# Minibinder design against a Herpetosiphon SPOR domain-containing protein

Target sequence: MRWLIWMSCLFLLASCSSAEPNIGSMTQSPINDKDPLMTQITNPHLERSARVLATSDLSLTQEPAFVPAQTLGAQEALGLYNETWQMHVALYAFENQHQHQAAIQSLKQQLPSQGVYSSFGSNGPILFAAYAPNDGSTGDPIRAKHQVAKLATLFAGEE

Starting binder: LHEKLDEFKKNTRETLMDILYELLKNGIVNDDEYDEIVEEISEFMKIVRDFVRRAKEIIDKLQ

Structure prediction before any mutation:
Amino acid sequence: MRWLIWMSCLFLLASCSSAEPNIGSMTQSPINDKDPLMTQITNPHLERSARVLATSDLSLTQEPAFVPAQTLGAQEALGLYNETWQMHVALYAFENQHQHQAAIQSLKQQLPSQGVYSSFGSNGPILFAAYAPNDGSTGDPIRAKHQVAKLATLFAGEE
Amino acid sequence: LHEKLDEFKKNTRETLMDILYELLKNGIVNDDEYDEIVEEISEFMKIVRDFVRRAKEIIDKLQ
Repeated sequence: MRWLIWMSCLFLLASCSSAEPNIGSMTQSPINDKDPLMTQITNPHLERSARVLATSDLSLTQEPAFVPAQTLGAQEALGLYNETWQMHVALYAFENQHQHQAAIQSLKQQLPSQGVYSSFGSNGPILFAAYAPNDGSTGDPIRAKHQVAKLATLFAGEE
Repeated sequence: LHEKLDEFKKNTRETLMDILYELLKNGIVNDDEYDEIVEEISEFMKIVRDFVRRAKEIIDKLQ
């Protein structure tokens, strides 16, 4: 199942790569300098991850990380919020990637067990966590879930 | 050329996520399969990232 889906996707990518400059021009990505984010972040990997997420279509504003860095043993944390989807995003900088799995389990225990979609990802020293309601309260739950997943894949390709 | 490589990475992710959304919306995959494919796309994007980084290094050496 998994490799068949991947093979199909790769075929479509090969077809797309042959010609669509329109796609690039439609998504003139405004890599915005996030005004308050740049002045408050000290970890360069955390800053880079935050800047990557800023290239998404979502309007993200700074908030305290929904689980404090100290609770997870992280060195630094950044919280981001999207009002449209009531999505909470947190980025955590750790000294060691070994800490990510325990942190993910702690985060899962602190999130609602129902009514939200959540996603976790690791990229170098940075741990990504995000959740949003998927119970219809902010609109189509399939779209809400997909918005969280889109951020997770954007984070994963960062560097 | 660096911009083209960055565009390739962006377009790859967007195309894969668009396809996955349609698969879920049309009932071709369920929620568990969707979650699995998101993880596979995330791992694939790490490969694309590394390819793009290497390609930029090669271009920089030729200049």

All structures and binding changes described here came from computational prediction, and none was measured.

## 1. K9Q + I19T

This candidate scored below the starting design, which remained the baseline. On binder helix 1, Gln9 kept the hydrogen bond that Lys9 had made to the backbone of target Gly157, but gave up the positive charge. Thr19 touched target Leu10, whereas Ile19 had had no steady partner. The pose shifted, and either substitution could have been responsible.

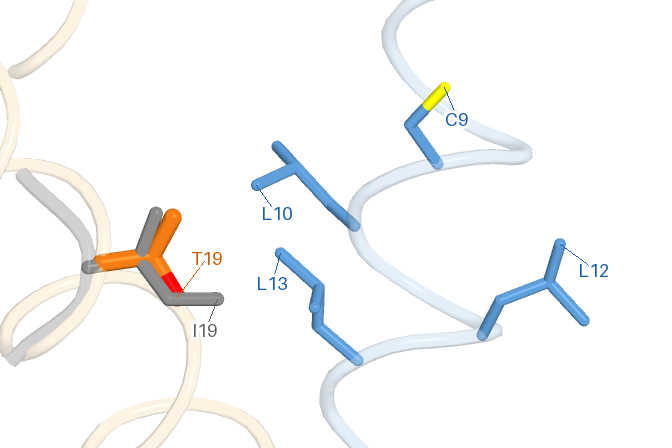
I19T near target Cys9, Leu10, Leu12 and Leu13, with the old side chain gray, the new one orange and target residues blue. Throughout, dashed lines are the polar contacts of just the one model drawn; the text goes by what most predictions agree on, which may be fewer bonds.

## 2. K9Y + L16V + F44M

The predicted effect was strongly negative. Binder Tyr9 kept the backbone hydrogen bond to target Gly157 and also leaned against that residue, while binder Arg49 lost contact with target Glu158. Removing a lysine near the target's acidic end may have hurt. Positions 16 and 44 made no steady target contact, so any cost there probably lay in the binder's own packing.

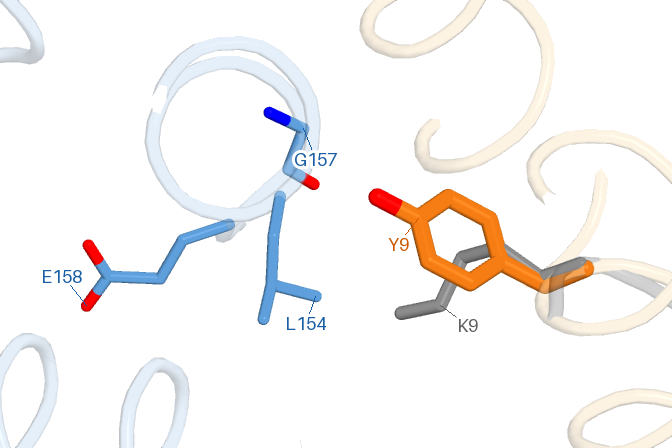
K9Y beside target Leu154, Gly157 and Glu158, with the old binder overlaid on the new pose.

## 3. R13H + E40I + S42A

The candidate scored level with the baseline and was not kept. Binder Arg13 had rested on target Thr153 and Leu154. His13 preserved that packing and added hydrogen bonds to Thr153 and the backbones of Lys150 and Leu154. On binder helix 2, Ile40 lost a glancing contact with target Trp6, and Ala42 stayed peripheral. The extra bonds brought no net gain in this combination.

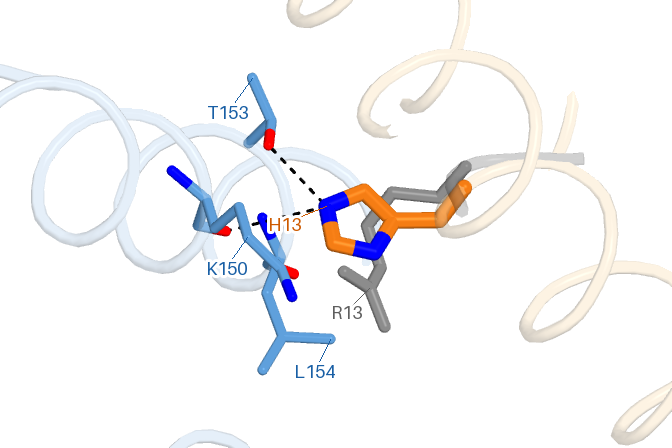
R13H with target Lys150, Thr153 and Leu154.

## 4. V38M + E40L

The predicted effect was neutral, and the baseline stood. Binder Val38 had sat against target Ala149, and the longer methionine reached Thr153 as well. Leu40 made no steady target contact. The small target alanine apparently left room for either hydrophobic side chain at position 38.

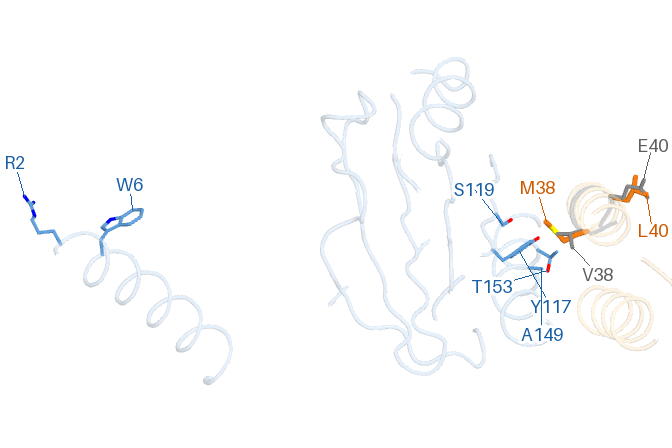
V38M + E40L with target Arg2, Trp6, Tyr117, Ser119, Ala149 and Thr153.

## 5. E7K + M17F

This pair underperformed badly in silico. Binder position 7 stayed away from the target. Phe17 met the same target residues as Met17 (His146, Ala149, Lys150 and Thr153), but the pose moved. Binder Lys9, Asp35 and Ile41 lost contacts, and binder Glu14 and Asp50 came near like charges on target Asp57 and Glu159. A rigid ring may have fitted this central site less well than flexible methionine.

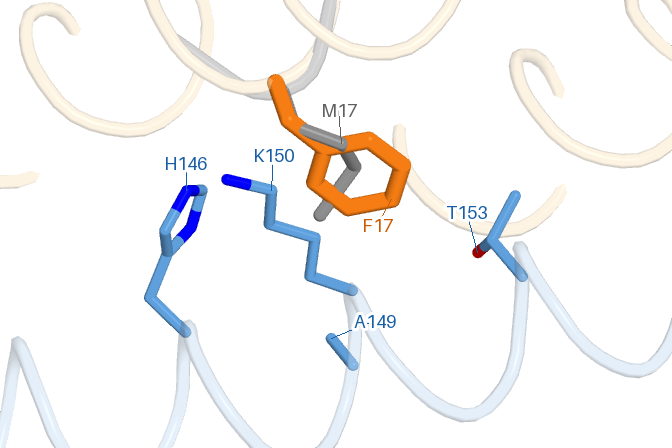
M17F among target His146, Ala149, Lys150 and Thr153.

## 6. R13H + S42A + F44L

The candidate scored neither above nor below the baseline and was set aside. Binder His13 again added hydrogen bonds to target Thr153 and the Lys150 and Leu154 backbones. Ala42 only grazed the target, and Leu44, like the phenylalanine before it, had no steady contact. As in candidate 3, a richer polar network did not improve the prediction.

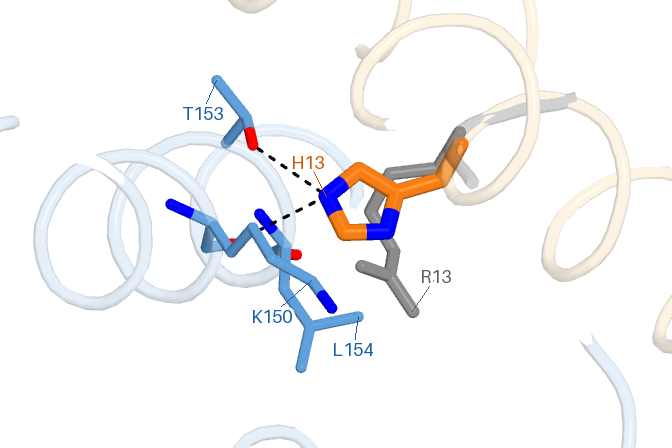
R13H facing target Lys150, Thr153 and Leu154.

## 7. E7T + Y21L

These substitutions made no appreciable difference in silico, so the baseline was unchanged. Binder Tyr21 had covered target Ile142, Arg143 and His146, while the smaller leucine reached only His146. Thr7 lay outside the interface. The full reach of the aromatic ring therefore appeared dispensable.

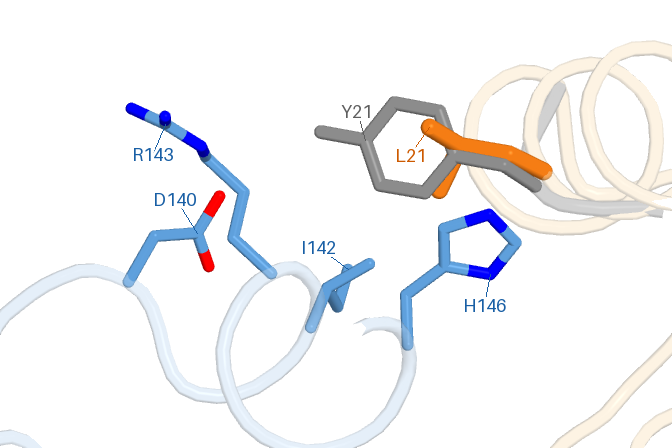
Y21L near target Asp140, Ile142, Arg143 and His146.

## 8. R13H + L20A + L62A

This candidate outperformed the baseline in silico and replaced it. Binder His13 formed the hydrogen bonds seen earlier and now also packed against target Lys150. Binder Lys9 gained a salt bridge to target Glu159 and binder Met45 settled on target Ala156, although binder Met17 lost its backbone hydrogen bond to target His146.

Positions 20 and 62 had no steady target contact before or after. Since R13H had been neutral in other combinations, the smaller alanines may have helped the helices seat differently, but no single substitution could be credited.

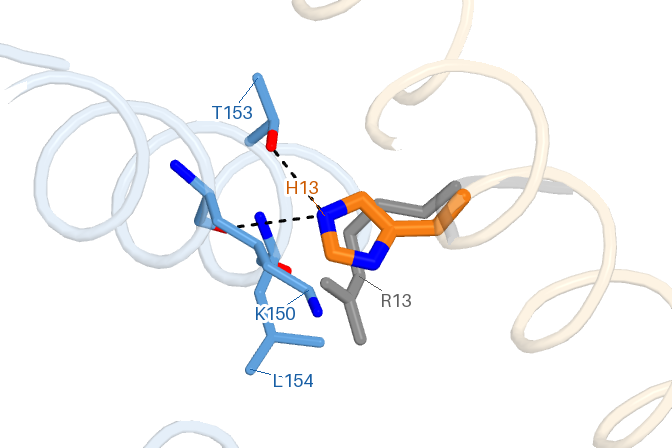
R13H against target Lys150, Thr153 and Leu154, with the old binder overlaid on the new pose.

## 9. H13E + L24K + V52A

The candidate scored far below the new baseline. No reliable pose was obtained, so its contacts were unknown. It replaced the binder's hydrogen-bonding His13 with an acid, put a charge where Leu24 had met hydrophobic target Ile142, and shortened Val52 near target Glu159. The first two changes were plausible causes.

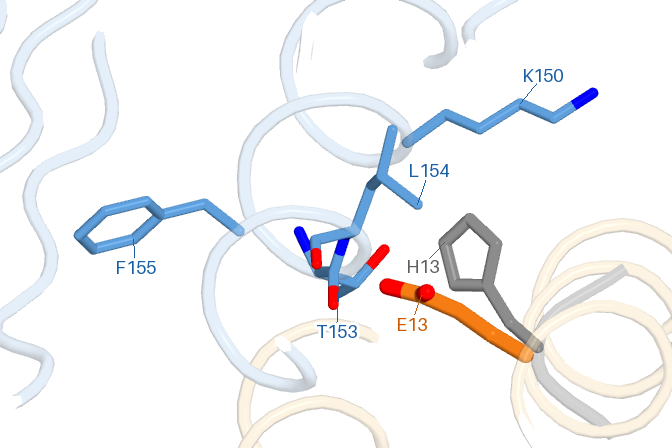
H13E near target Lys150, Thr153, Leu154 and Phe155, with the variant placed on the earlier design's pose.

## 10. S42Y + D60W + Q63L

The predicted effect was negative. Binder Ser42 had only brushed target Thr153 and Ala156. Tyr42 pressed against both, reached Gly121 and Ala152, and hydrogen-bonded to the Ser122 backbone. The pose shifted, suggesting that the ring needed more room than the original arrangement offered. Binder Trp60 and Leu63 added hydrophobic bulk without finding a target partner.

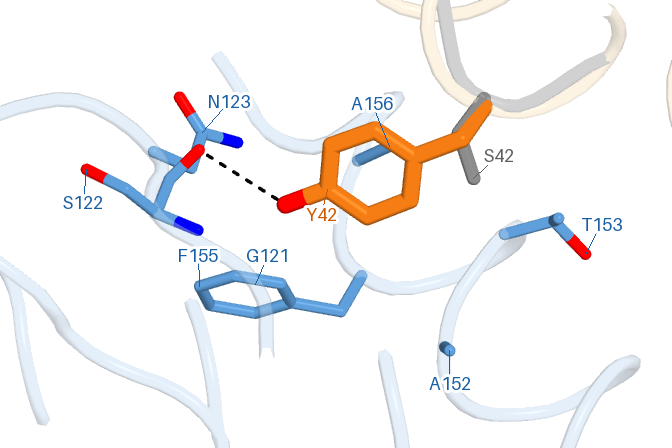
S42Y with target Gly121, Ser122, Ala152, Thr153 and Ala156, the old binder overlaid on the new pose.

## 11. D31W + V52Y

In silico, this candidate underperformed by a wide margin. On binder helix 2, Trp31 exchanged the aspartate's salt bridge with target Lys145 for packing against Pro141, Ile142 and Lys145. Tyr52 lay more fully on target Glu159 than valine had. The added surface contact apparently could not make up for the lost charge pair, though Tyr52 may have carried its own cost.

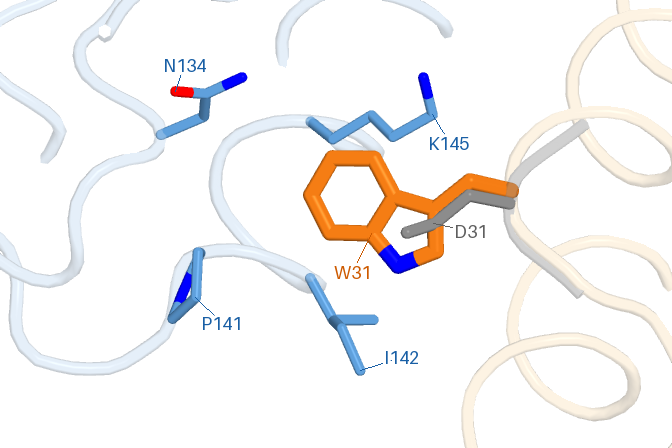
D31W beside target Pro141, Ile142 and Lys145, with the old binder overlaid on the new pose.

## 12. H13Q + K46R

The candidate scored on a par with the baseline and was not adopted. Binder Gln13 retained hydrogen bonds to target Thr153 and the Lys150 backbone, but lost the one to Leu154. Its amide seemed a workable substitute for the histidine ring. Binder Arg46 still touched target Ala156 but lacked the lysine's bond to the Ser122 backbone. New contacts elsewhere, including binder Lys10 with the target Thr55 backbone, may have compensated.

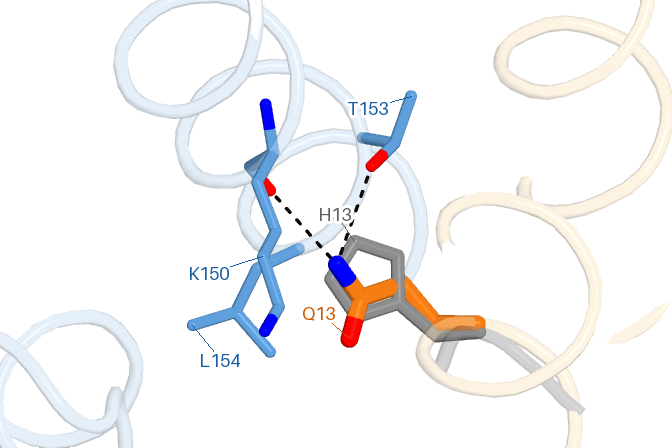
H13Q with target Lys150, Thr153 and Leu154, the old binder overlaid on the new pose.

## 13. H13R + A62L

Reverting these two positions gave a candidate that scored below the baseline. Binder Arg13 still packed on target Thr153 and Leu154 but made none of the histidine's hydrogen bonds, and Leu62 stayed off the target. Only L20A remained from candidate 8, so it could not account for that gain alone. His13, Ala62 or both had contributed.

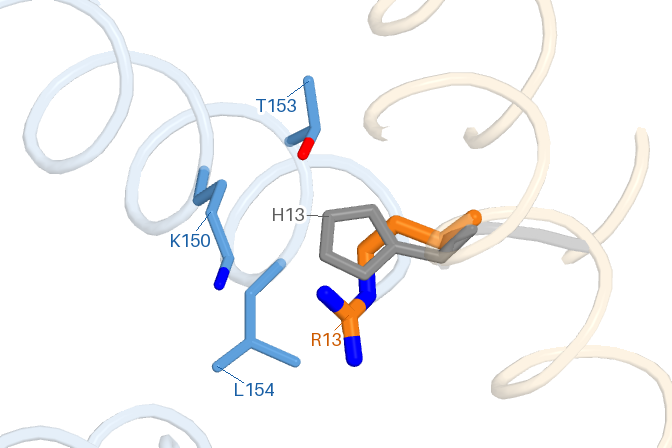
H13R near target Lys150, Thr153 and Leu154, with the old binder overlaid on the new pose.

## 14. Y21F + S42L + D60T

The predicted effect was negligible, and the baseline held. Binder Phe21 kept the packing on target Ile142, Arg143 and His146 but lacked the hydrogen bond that Tyr21 made to Arg143 in the baseline. Binder Leu42 met target Ala156, and Thr60 had no partner. Binder Lys46 lost its bond to target Ser122. Neither missing hydrogen bond appeared essential.

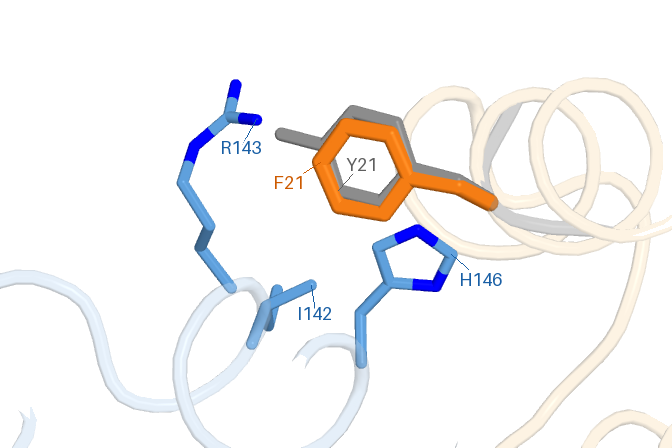
Y21F against target Ile142, Arg143 and His146, with the old binder overlaid on the new pose.

## 15. D31E + D35G + S42Y

This combination underperformed in silico. Binder Glu31 preserved the salt bridge to target Lys145, but Gly35 removed the neighboring bridge to that lysine and may also have loosened helix 2. Binder Tyr42 again bonded to the target Ser122 backbone and packed on Ala152, Thr153 and Ala156. As in candidate 10, the pose shifted, so the tyrosine and the lost acid were both suspects.

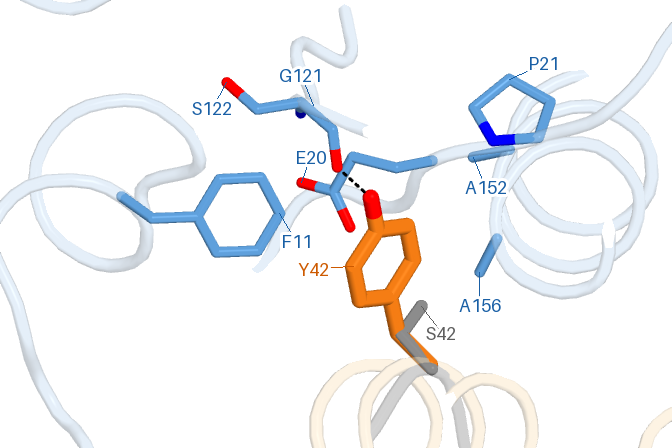
S42Y near target Gly121, Ser122, Ala152 and Ala156, with the old binder overlaid on the new pose.

## 16. D31K + S42T

The predicted effect was severely negative. The complex could not be modelled with confidence. Binder Lys31 put a positive charge where aspartate had paired with target Lys145, making repulsion a likely explanation. S42T was a milder change, at a position that only skimmed target Thr153 and Ala156.

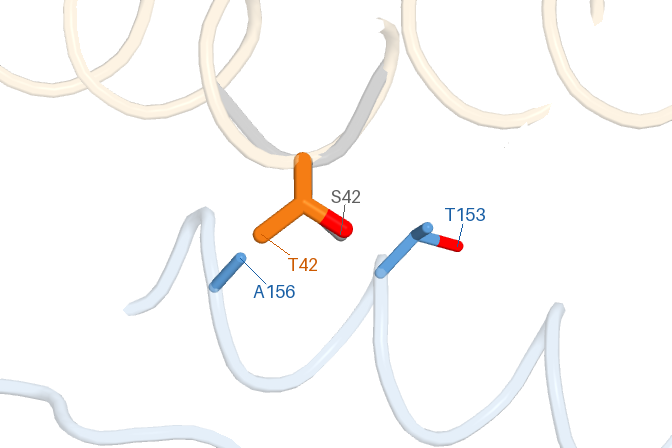
S42T near target Thr153 and Ala156, with the variant placed on the earlier design's pose.

## 17. D31N + M45H

The candidate scored far below the baseline. Binder Asn31 could hydrogen-bond to target Lys145 but could not form a salt bridge. The more polar His45 touched target Gly157, whereas Met45 had rested on Ala156. The pose moved, and binder Lys9, His13 and Ile41 all lost contacts. The result fitted a need for negative charge at position 31, although His45 could also have unseated the binder.

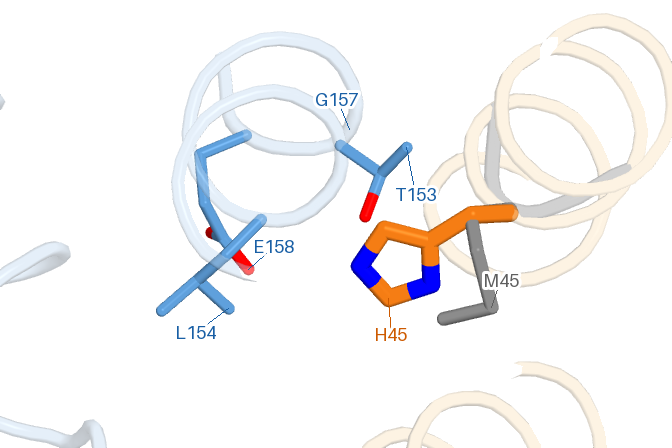
M45H near target Thr153, Leu154, Gly157 and Glu158, with the old binder overlaid on the new pose.

## 18. I41K + R49I

This pair underperformed heavily in silico. Binder Lys41 replaced the isoleucine's hydrophobic packing on target Thr153 with a hydrogen bond. Binder Ile49 still touched target Gly157 and Glu159, but lost the arginine's bond to Asn123 and its contact with Glu158. The pose shifted, and binder Lys9 lost its links to Gly157 and Glu159. Charge had been added at a packing site and removed beside acidic target residues, and both changes probably suited the surface poorly.

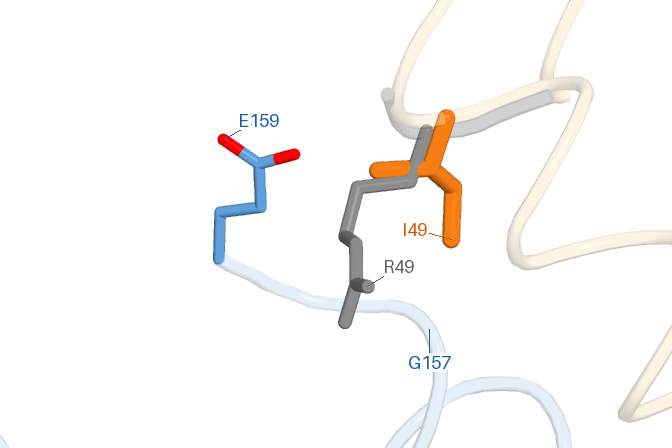
R49I beside target Gly157 and Glu159, with the old binder overlaid on the new pose.

## 19. T12I + E43N

The predicted effect was positive, and the candidate became the baseline. Neither binder position contacted the target steadily before or after, so the contacts did not explain the gain. Ile12 might have improved packing within the binder, and Asn43 removed a negative charge, but these ideas were not tested separately.

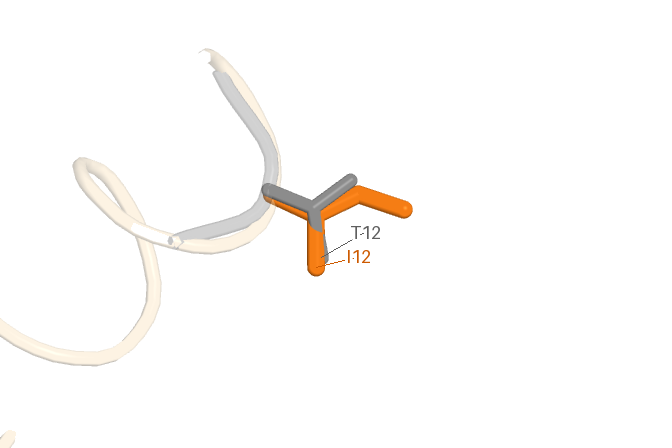
T12I, with the old binder overlaid on the new pose and no target residue close enough to draw.

## Final design and target preferences

Candidate 19 was the best design, carrying T12I + R13H + L20A + E43N + L62A. It scored far above the starting binder and had a confidently predicted interface.

Final binder: LHEKLDEFKKNIHETLMDIAYELLKNGIVNDDEYDEIVEEISNFMKIVRDFVRRAKEIIDKAQ

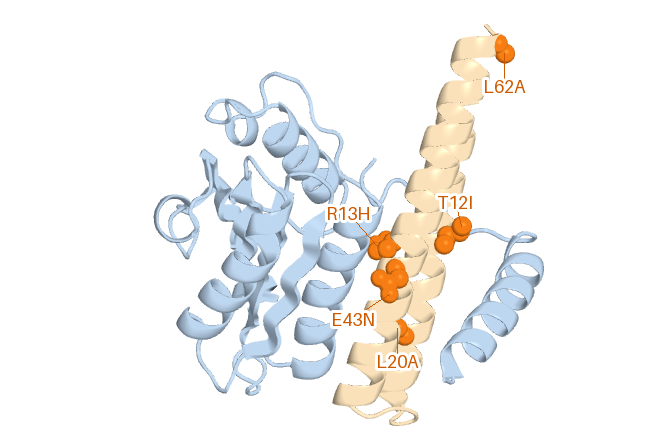
The final complex, with the target pale blue, the binder pale orange and side chains that differ from the start shown as orange spheres.

The predictions favored a hydrophobic center flanked by complementary charges, though substitutions were always tested in groups. Binder Met17, Tyr34, Val38, Ile41 and Met45 covered the target's helical surface from Lys145 to Ala156. At binder position 13, histidine or glutamine supplied hydrogen bonds around target Lys150 and Thr153.

On one flank, target Lys145 favored acids at binder positions 31 and 35, and every candidate that removed either charge scored lower. On the other, the target's acidic end appeared to favor binder Lys9, Arg49 and Lys56, with Arg49 also bonding to target Asn123.

Leucine or phenylalanine was tolerated at binder position 21, methionine at 38, alanine or leucine at 42, and arginine at 46. The predictions argued against combinations with Phe17, Tyr42, Glu13 or His45, or with lysine replacing Leu24, Asp31 or Ile41. Extra contacts alone were a poor guide, and both improvements included substitutions that made no steady contact with the target.